Biochemist: We have a nanobody and its target, the ribosomal processing cysteine protease Prp from Bacillota.

Target: MTRSKFFIRQGILVGFELRGHSGFGCFGRDIVCAAVSSAALMTANTITEIMGVPADIQEREGFLRVILTDSQANRCRDVLEGFRLHLAEMQKQYPHNIKVIYGGVTNA

Starting nanobody: QVQLQESGGGLVQPGGSLRLSCAASGRISGRYSMSWFRQAPGKEREFVAVARYSDGSTFYADSVQGRFTVSRDDAKNTVYLQMNSLKPEDTAVYYCAILERRGFVGYYTYWGQGTQVTVSA

Where do they meet?

Structural biologist: Every structure and binding outcome here is predicted, and nothing is measured. Numbering runs sequentially along each chain, without an antibody scheme. The binder's CDR3 lies against the target's helical residues L41, A44, N45, T48 and E49, reaching strand residues I57, E59 and L64 and loop residue F24. The target's G52–P54 loop meets binder Y108 and the framework aromatics F37, F47 and W111.

Biochemist: The first round changes the binder with V50A in CDR2 and Y107R in CDR3. What happens?

Structural biologist: The pair scores above the starting design and becomes the baseline. Binder position 50 has no steady target contact with either residue. R107 rests against target I57 as the tyrosine does, and adds a hydrogen bond to its backbone. That bond may explain the gain, though neither change is tested alone.

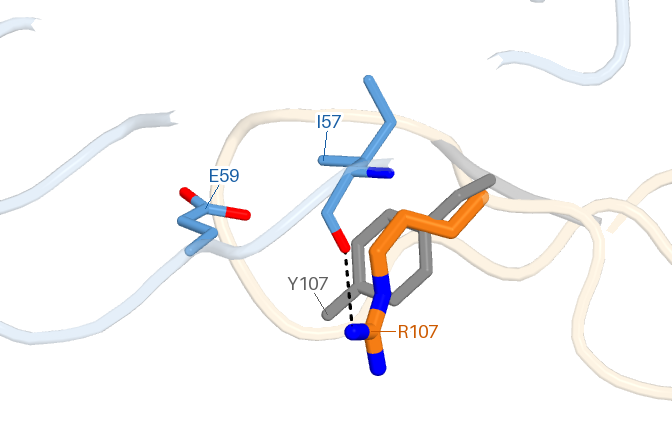
Y107R beside target I57 and E59, with the old side chain gray, the new one orange and target residues blue. Throughout, dashed lines are the polar contacts of just the one model drawn; some don't hold up in repeat predictions, and the text doesn't count them.

Biochemist: What about R101H with G103S, both in CDR3?

Structural biologist: The predicted effect is strongly negative. No reliable pose emerges, so there are no new contacts to inspect. In the baseline, R101 forms a salt bridge with target E49, while G103 only grazes target E59. A shorter, mostly neutral histidine would probably give up that bridge.

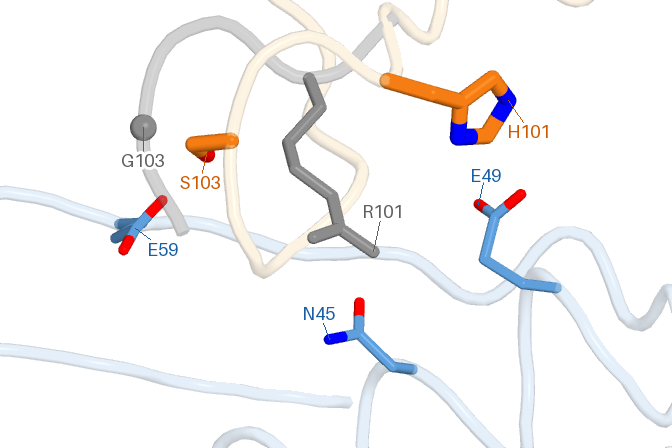
R101H and G103S with target N45, E49 and E59.

Biochemist: And R52L in CDR2, together with R107V?

Structural biologist: That scores level with the baseline, which stays. Binder R52 exchanges a salt bridge and a backbone hydrogen bond to target E49 for leucine packing on the same residue. V107 still touches target I57 but loses the hydrogen bond. Nonpolar contact may compensate, or the two changes may offset each other.

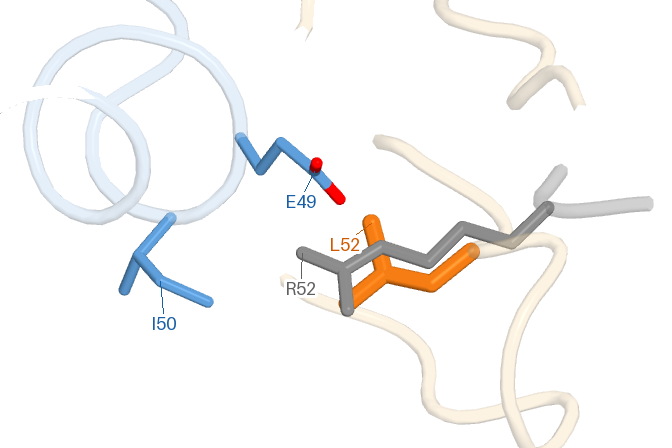
R52L near target E49 and I50.

Biochemist: How does R107W fare with its CDR3 neighbour changed by Y108D?

Structural biologist: It is computed to be very unfavorable, with no dependable placement of the binder. The baseline's Y108 hydrogen-bonds to the backbone of target T48 and lies against T48, G52, V53 and P54. A short, charged aspartate seems a poor cover for that largely nonpolar patch, although the bulky tryptophan could contribute.

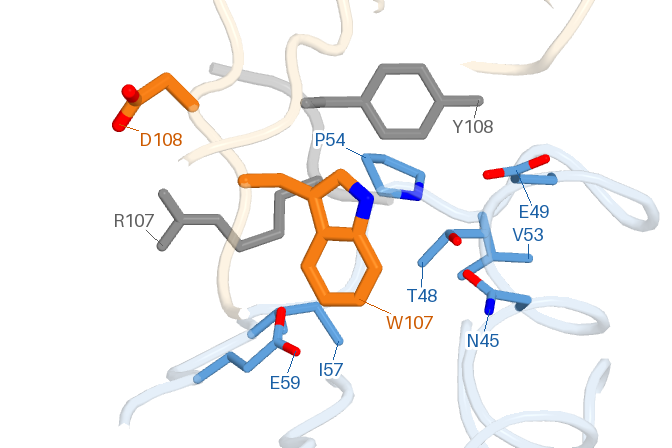
R107W and Y108D laid onto the earlier pose, with target N45, T48, E49, V53, P54, I57 and E59.

Biochemist: What do F59L in CDR2 and G106A in CDR3 do?

Structural biologist: They are predicted to stabilize the complex, and both enter the baseline. Binder L59 touches target I50, as the phenylalanine does. A106 keeps the backbone hydrogen bonds to target N45 and T48 and adds packing against E49, although binder V105 loses its backbone bond to target E59. The added methyl plausibly fills a small gap and steadies the loop, but the credit belongs to the pair.

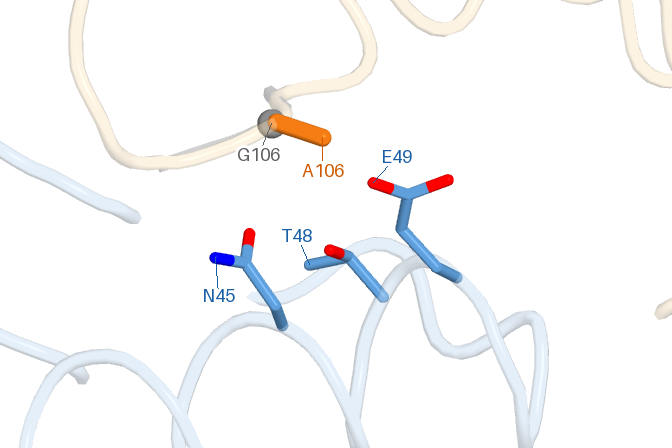
G106A alongside target N45, T48 and E49.

Biochemist: Suppose we take S54I in CDR2 with G103Y.

Structural biologist: The predicted effect is neutral, so neither is kept. Binder position 54 has no lasting contact before or after. Y103 gains packing against target E59, and binder V105 recovers its backbone bond there. Those extra contacts bring no clear net benefit.

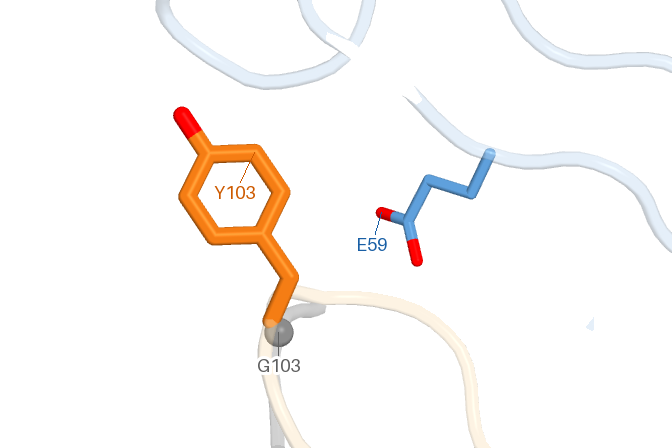
G103Y next to target E59.

Biochemist: And the CDR3 pair L99I and V105P?

Structural biologist: They are expected to hurt badly, and the model cannot settle on a pose. In the baseline, L99 leans on target T48 and E49, and V105 nestles among target A44, I57, E59 and L64. Proline restricts the backbone and lacks an amide hydrogen, so it may distort the loop. Isoleucine's earlier branching could also spoil the fit at 99.

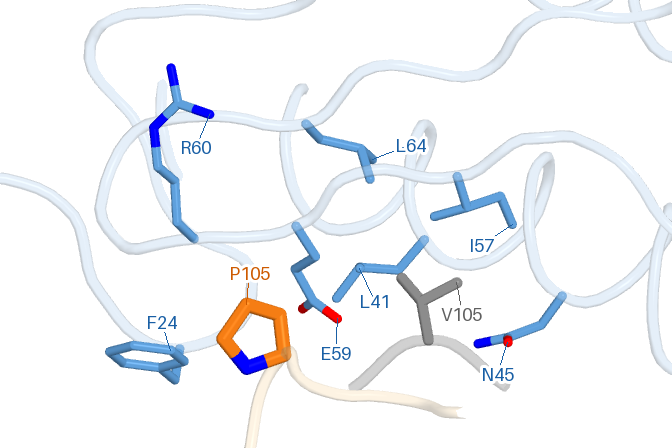
V105P laid onto the earlier pose, with target F24, L41, N45, I57, E59, R60 and L64.

Biochemist: What comes of F104G and Y108M, again in CDR3?

Structural biologist: That design scores far below the baseline. G104 retains the backbone bond to target N45 but loses the packing on L41. M108 touches only target P54, giving up the tyrosine's hydrogen bond and other contacts. Binder V105 also leaves target A44, and binder W111 leaves target P54. Removing both rings appears to loosen the neighbouring packing too.

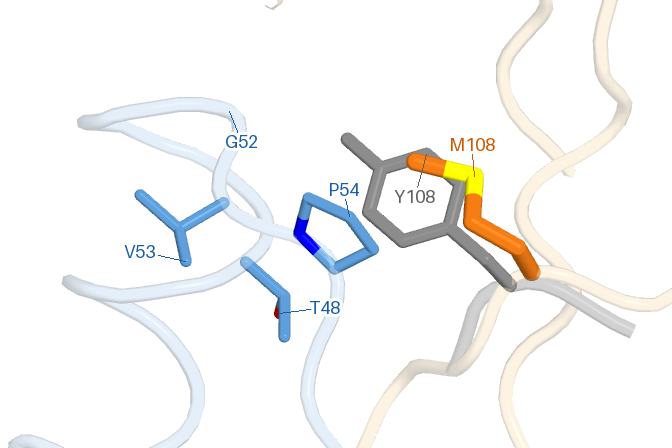
Y108M with target T48, G52, V53 and P54.

Biochemist: How about L99I, this time with R101K?

Structural biologist: The pair is predicted to destabilize the complex severely and yields no trustworthy pose. The old residues both meet target E49, L99 by packing and R101 by a salt bridge. Lysine keeps the charge but lacks arginine's reach and forked hydrogen bonding. Still, L99I appears in another large loss, so it could be responsible.

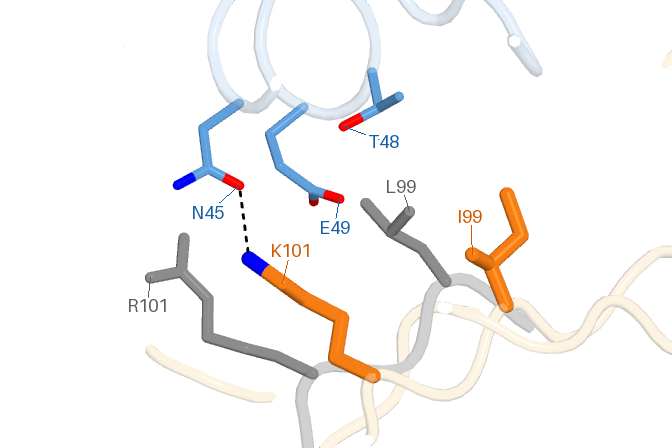
R101K and L99I near target N45, T48 and E49.

Biochemist: What if L59F restores the phenylalanine, along with R102K in CDR3?

Structural biologist: The computed result is highly unfavorable. The binder shifts, with its residue 59 moving from target I50 to P54. Framework F37 and F47 leave the target's G52–P54 loop for D56 and T69, respectively, and binder R45 forms a salt bridge with target D56. Position 102 has no steady contact either way, and the contacts don't reveal what triggers the move.

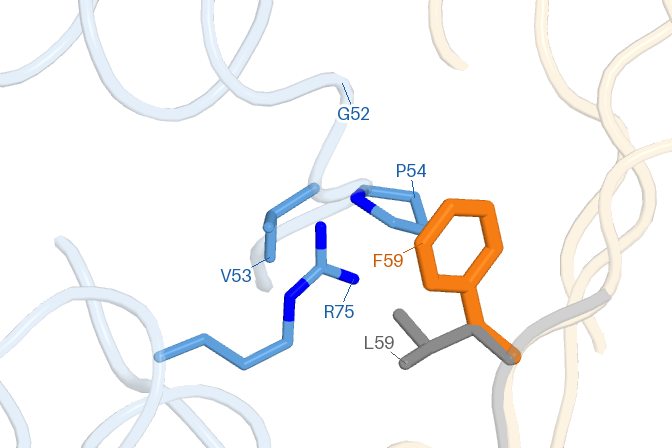
L59F with the old binder laid onto the new pose, beside target G52, V53, P54 and R75.

Biochemist: And F104W with Y108H?

Structural biologist: The predicted effect is sharply negative, leaving the pose uncertain. Both positions stay aromatic, but tryptophan may be too large where F104 meets target L41. Histidine may be too small and polar to replace Y108 across target T48, G52, V53 and P54.

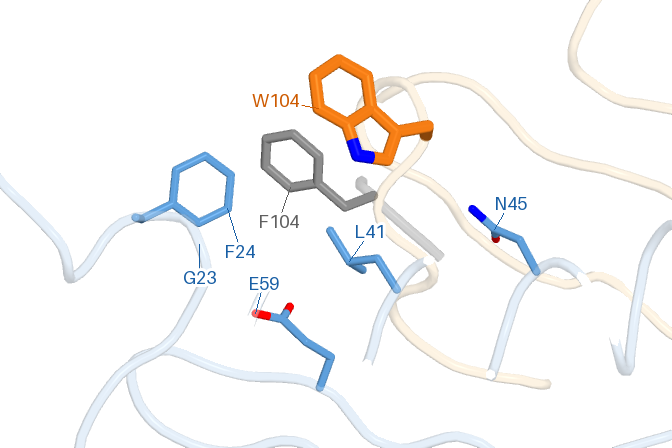
F104W with target G23, F24, L41, N45 and E59.

Biochemist: Where does L99N with R107Y land?

Structural biologist: It scores far below the baseline, without a credible pose. The old residues pack against the target, L99 on T48 and E49 and R107 on I57. Tyrosine at 107 is compatible with the starting complex, so I suspect the polar asparagine replacing leucine, though that is an inference.

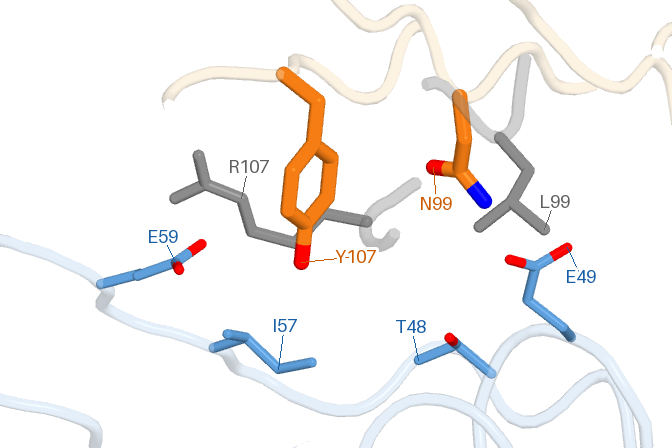
R107Y and L99N laid onto the earlier pose, with target T48, E49, I57 and E59.

Biochemist: What happens with A50V, which restores the valine, and G103R?

Structural biologist: They are expected to help, and both carry forward. Binder position 50 still makes no steady contact, while R103 now packs against target E59. Binder R52 regains its salt bridge to target E49, and binder V105 its backbone bond to target E59. Tyrosine at 103 gives similar packing in a neutral round, so arginine's charge near the glutamate may matter, though it forms no salt bridge. The valine could also contribute indirectly.

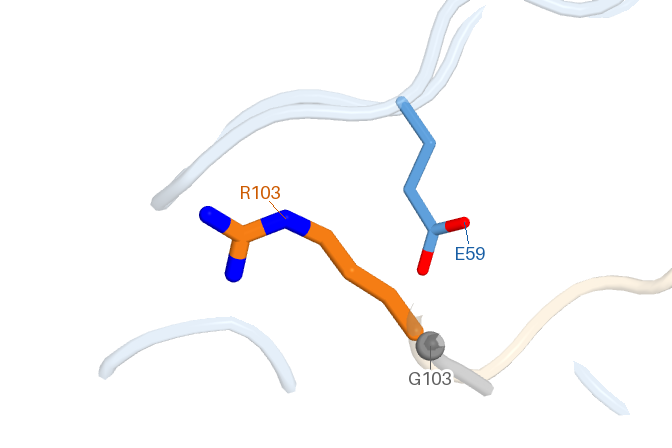
G103R beside target E59.

Biochemist: How do L99F and R107N compare with that baseline?

Structural biologist: They are computed to be much less favorable. F99 touches target T48 as well as E49. N107 packs on target T48 and I57, and its hydrogen bond goes to the backbone of target A55 instead of I57. Meanwhile, binder Y108 loses its packing on target T48 and V53, and binder R52 loses its salt bridge. The new contacts seem to come at their neighbours' expense.

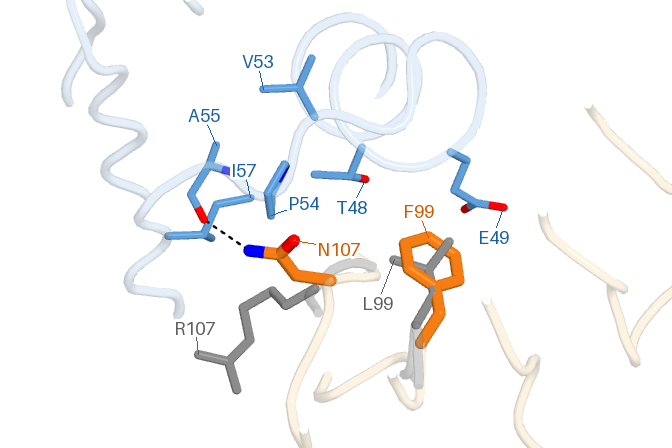
R107N and L99F with target T48, E49, V53, P54, A55 and I57.

Biochemist: And F104Y paired with Y108P?

Structural biologist: That is predicted to destabilize the complex greatly, and no convincing pose remains. Baseline F104 sits against target F24 and L41, where an added hydroxyl might be unwelcome. Proline at 108 is the more drastic change, since it constrains the backbone and removes the ring covering target T48 and the G52–P54 loop.

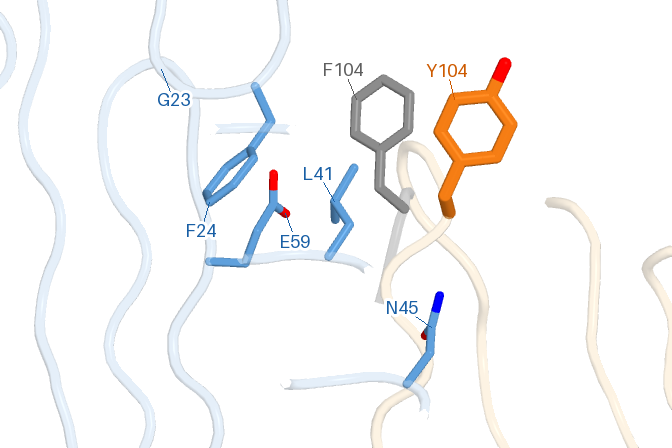
F104Y with target G23, F24, L41, N45 and E59.

Biochemist: What does L59W do alongside F104L?

Structural biologist: The predicted effect is negative. Binder W59 keeps the contact with target I50 and adds a hydrogen bond to its backbone. L104 holds on to target L41 and N45 but loses F24 and the backbone bond to target E59. Binder V105 loses its contact with target A44 and its own bond to E59, and binder R52's salt bridge goes. One new bond apparently cannot offset all that.

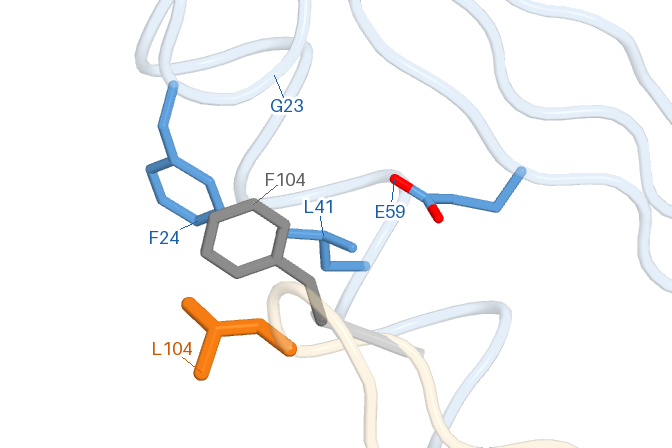
F104L, from the pairing with L59W, near target G23, F24, L41 and E59.

Biochemist: And F104L combined with L99F?

Structural biologist: This pair is expected to hurt substantially. L104 keeps both backbone bonds here but again misses target F24. F99 adds contact with target T48, while binder Y108 loses target T48 and V53, and binder R52 loses its salt bridge. The same losses occur in the other round with L99F, suggesting that its ring crowds this part of the interface.

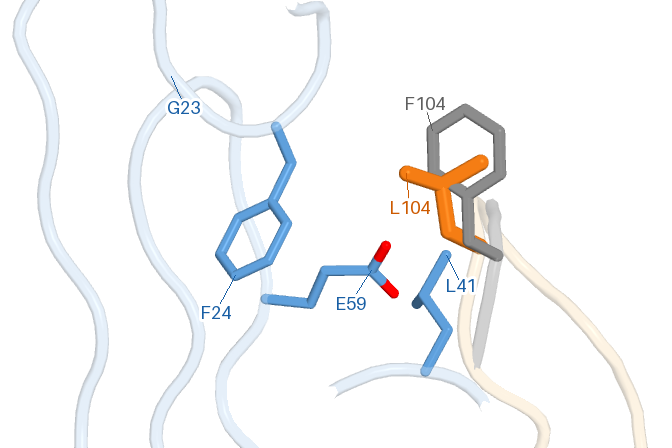
F104L, from the pairing with L99F, near target G23, F24, L41 and E59.

Biochemist: What about R103S and R107L?

Structural biologist: They score far below the baseline, and the binder has no well-defined placement. The old arginines contact the target's strand, R103 at E59 and R107 at I57. Losing both positive charges near E59 might matter, but the starting design has neither arginine, so the size of the drop is unexplained.

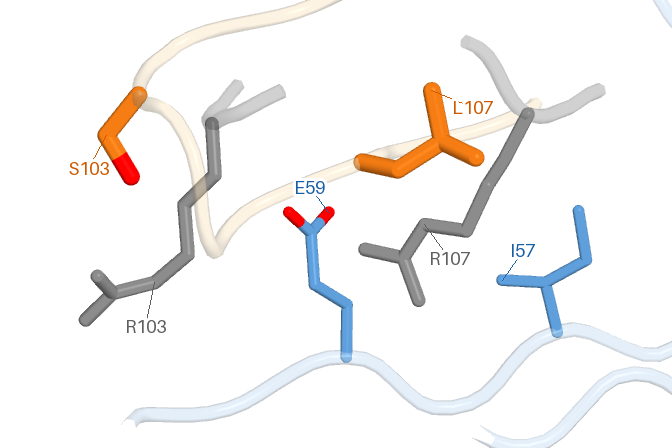
R107L and R103S laid onto the earlier pose, with target I57 and E59.

Biochemist: And R103Y with A106D?

Structural biologist: The change is computed to be deeply unfavorable, with no reliable pose. Tyrosine can take over R103's packing on target E59, as its neutral round shows, so suspicion falls on D106. The baseline's A106 bonds through its backbone to target N45 and T48 and touches E49. Aspartate would probably crowd that space and repel the glutamate.

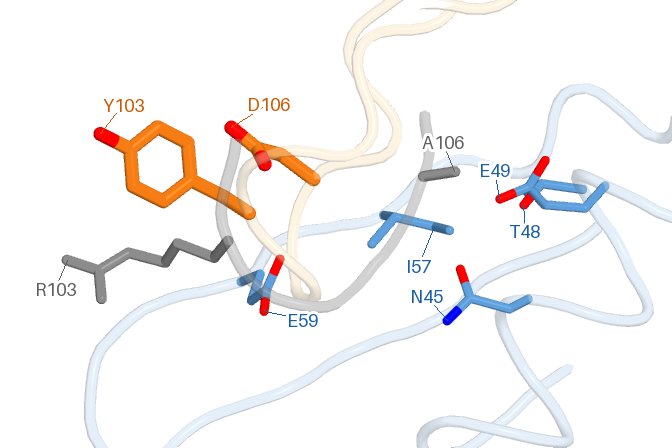
R103Y and A106D laid onto the earlier pose, with target N45, T48, E49, I57 and E59.

Biochemist: Which design comes out best overall?

Structural biologist: The baseline from the round with A50V and G103R. It scores far above the start and has a confidently predicted interface. With V50 restored, its net changes are F59L, G103R, G106A and Y107R.

Final nanobody: QVQLQESGGGLVQPGGSLRLSCAASGRISGRYSMSWFRQAPGKEREFVAVARYSDGSTLYADSVQGRFTVSRDDAKNTVYLQMNSLKPEDTAVYYCAILERRRFVARYTYWGQGTQVTVSA

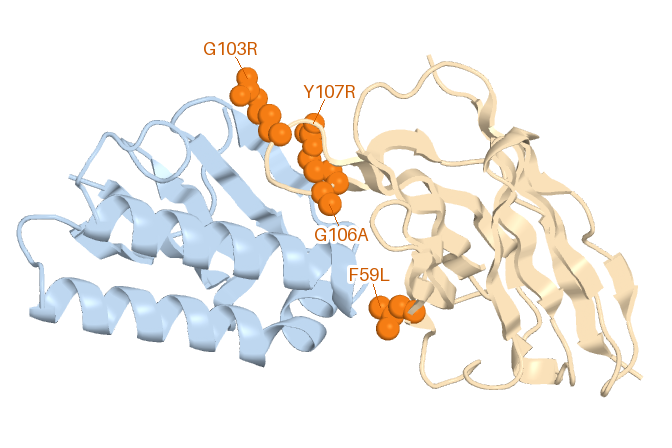
The final complex, with the target pale blue, the binder pale orange and side chains that differ from the start as orange spheres.

Biochemist: So what does this target want from a binder?

Structural biologist: The predictions favor a closely fitted CDR3, with the caveat that every change comes in a pair. Binder F104 offers a nonpolar ring to target F24 and L41, and V105 a compact hydrophobic side chain to target A44, I57 and L64. A106 stays small, with backbone bonds to target N45 and T48. Y108 covers target T48 and the G52–P54 loop, supported by the framework aromatics.

Around target E49, they favor binder L99 for packing and R101 for a salt bridge, while R52 appears more replaceable. Arginines at binder 103 and 107 suit the strand at target E59 and I57, and leucine at binder 59 suits target I50.

They argue against replacing binder L99, R101, F104 or Y108, even with similar residues, against proline at 105 or 108, and against aspartate at 106 or 108. An extra contact is of little predicted value when it disturbs the packing around it.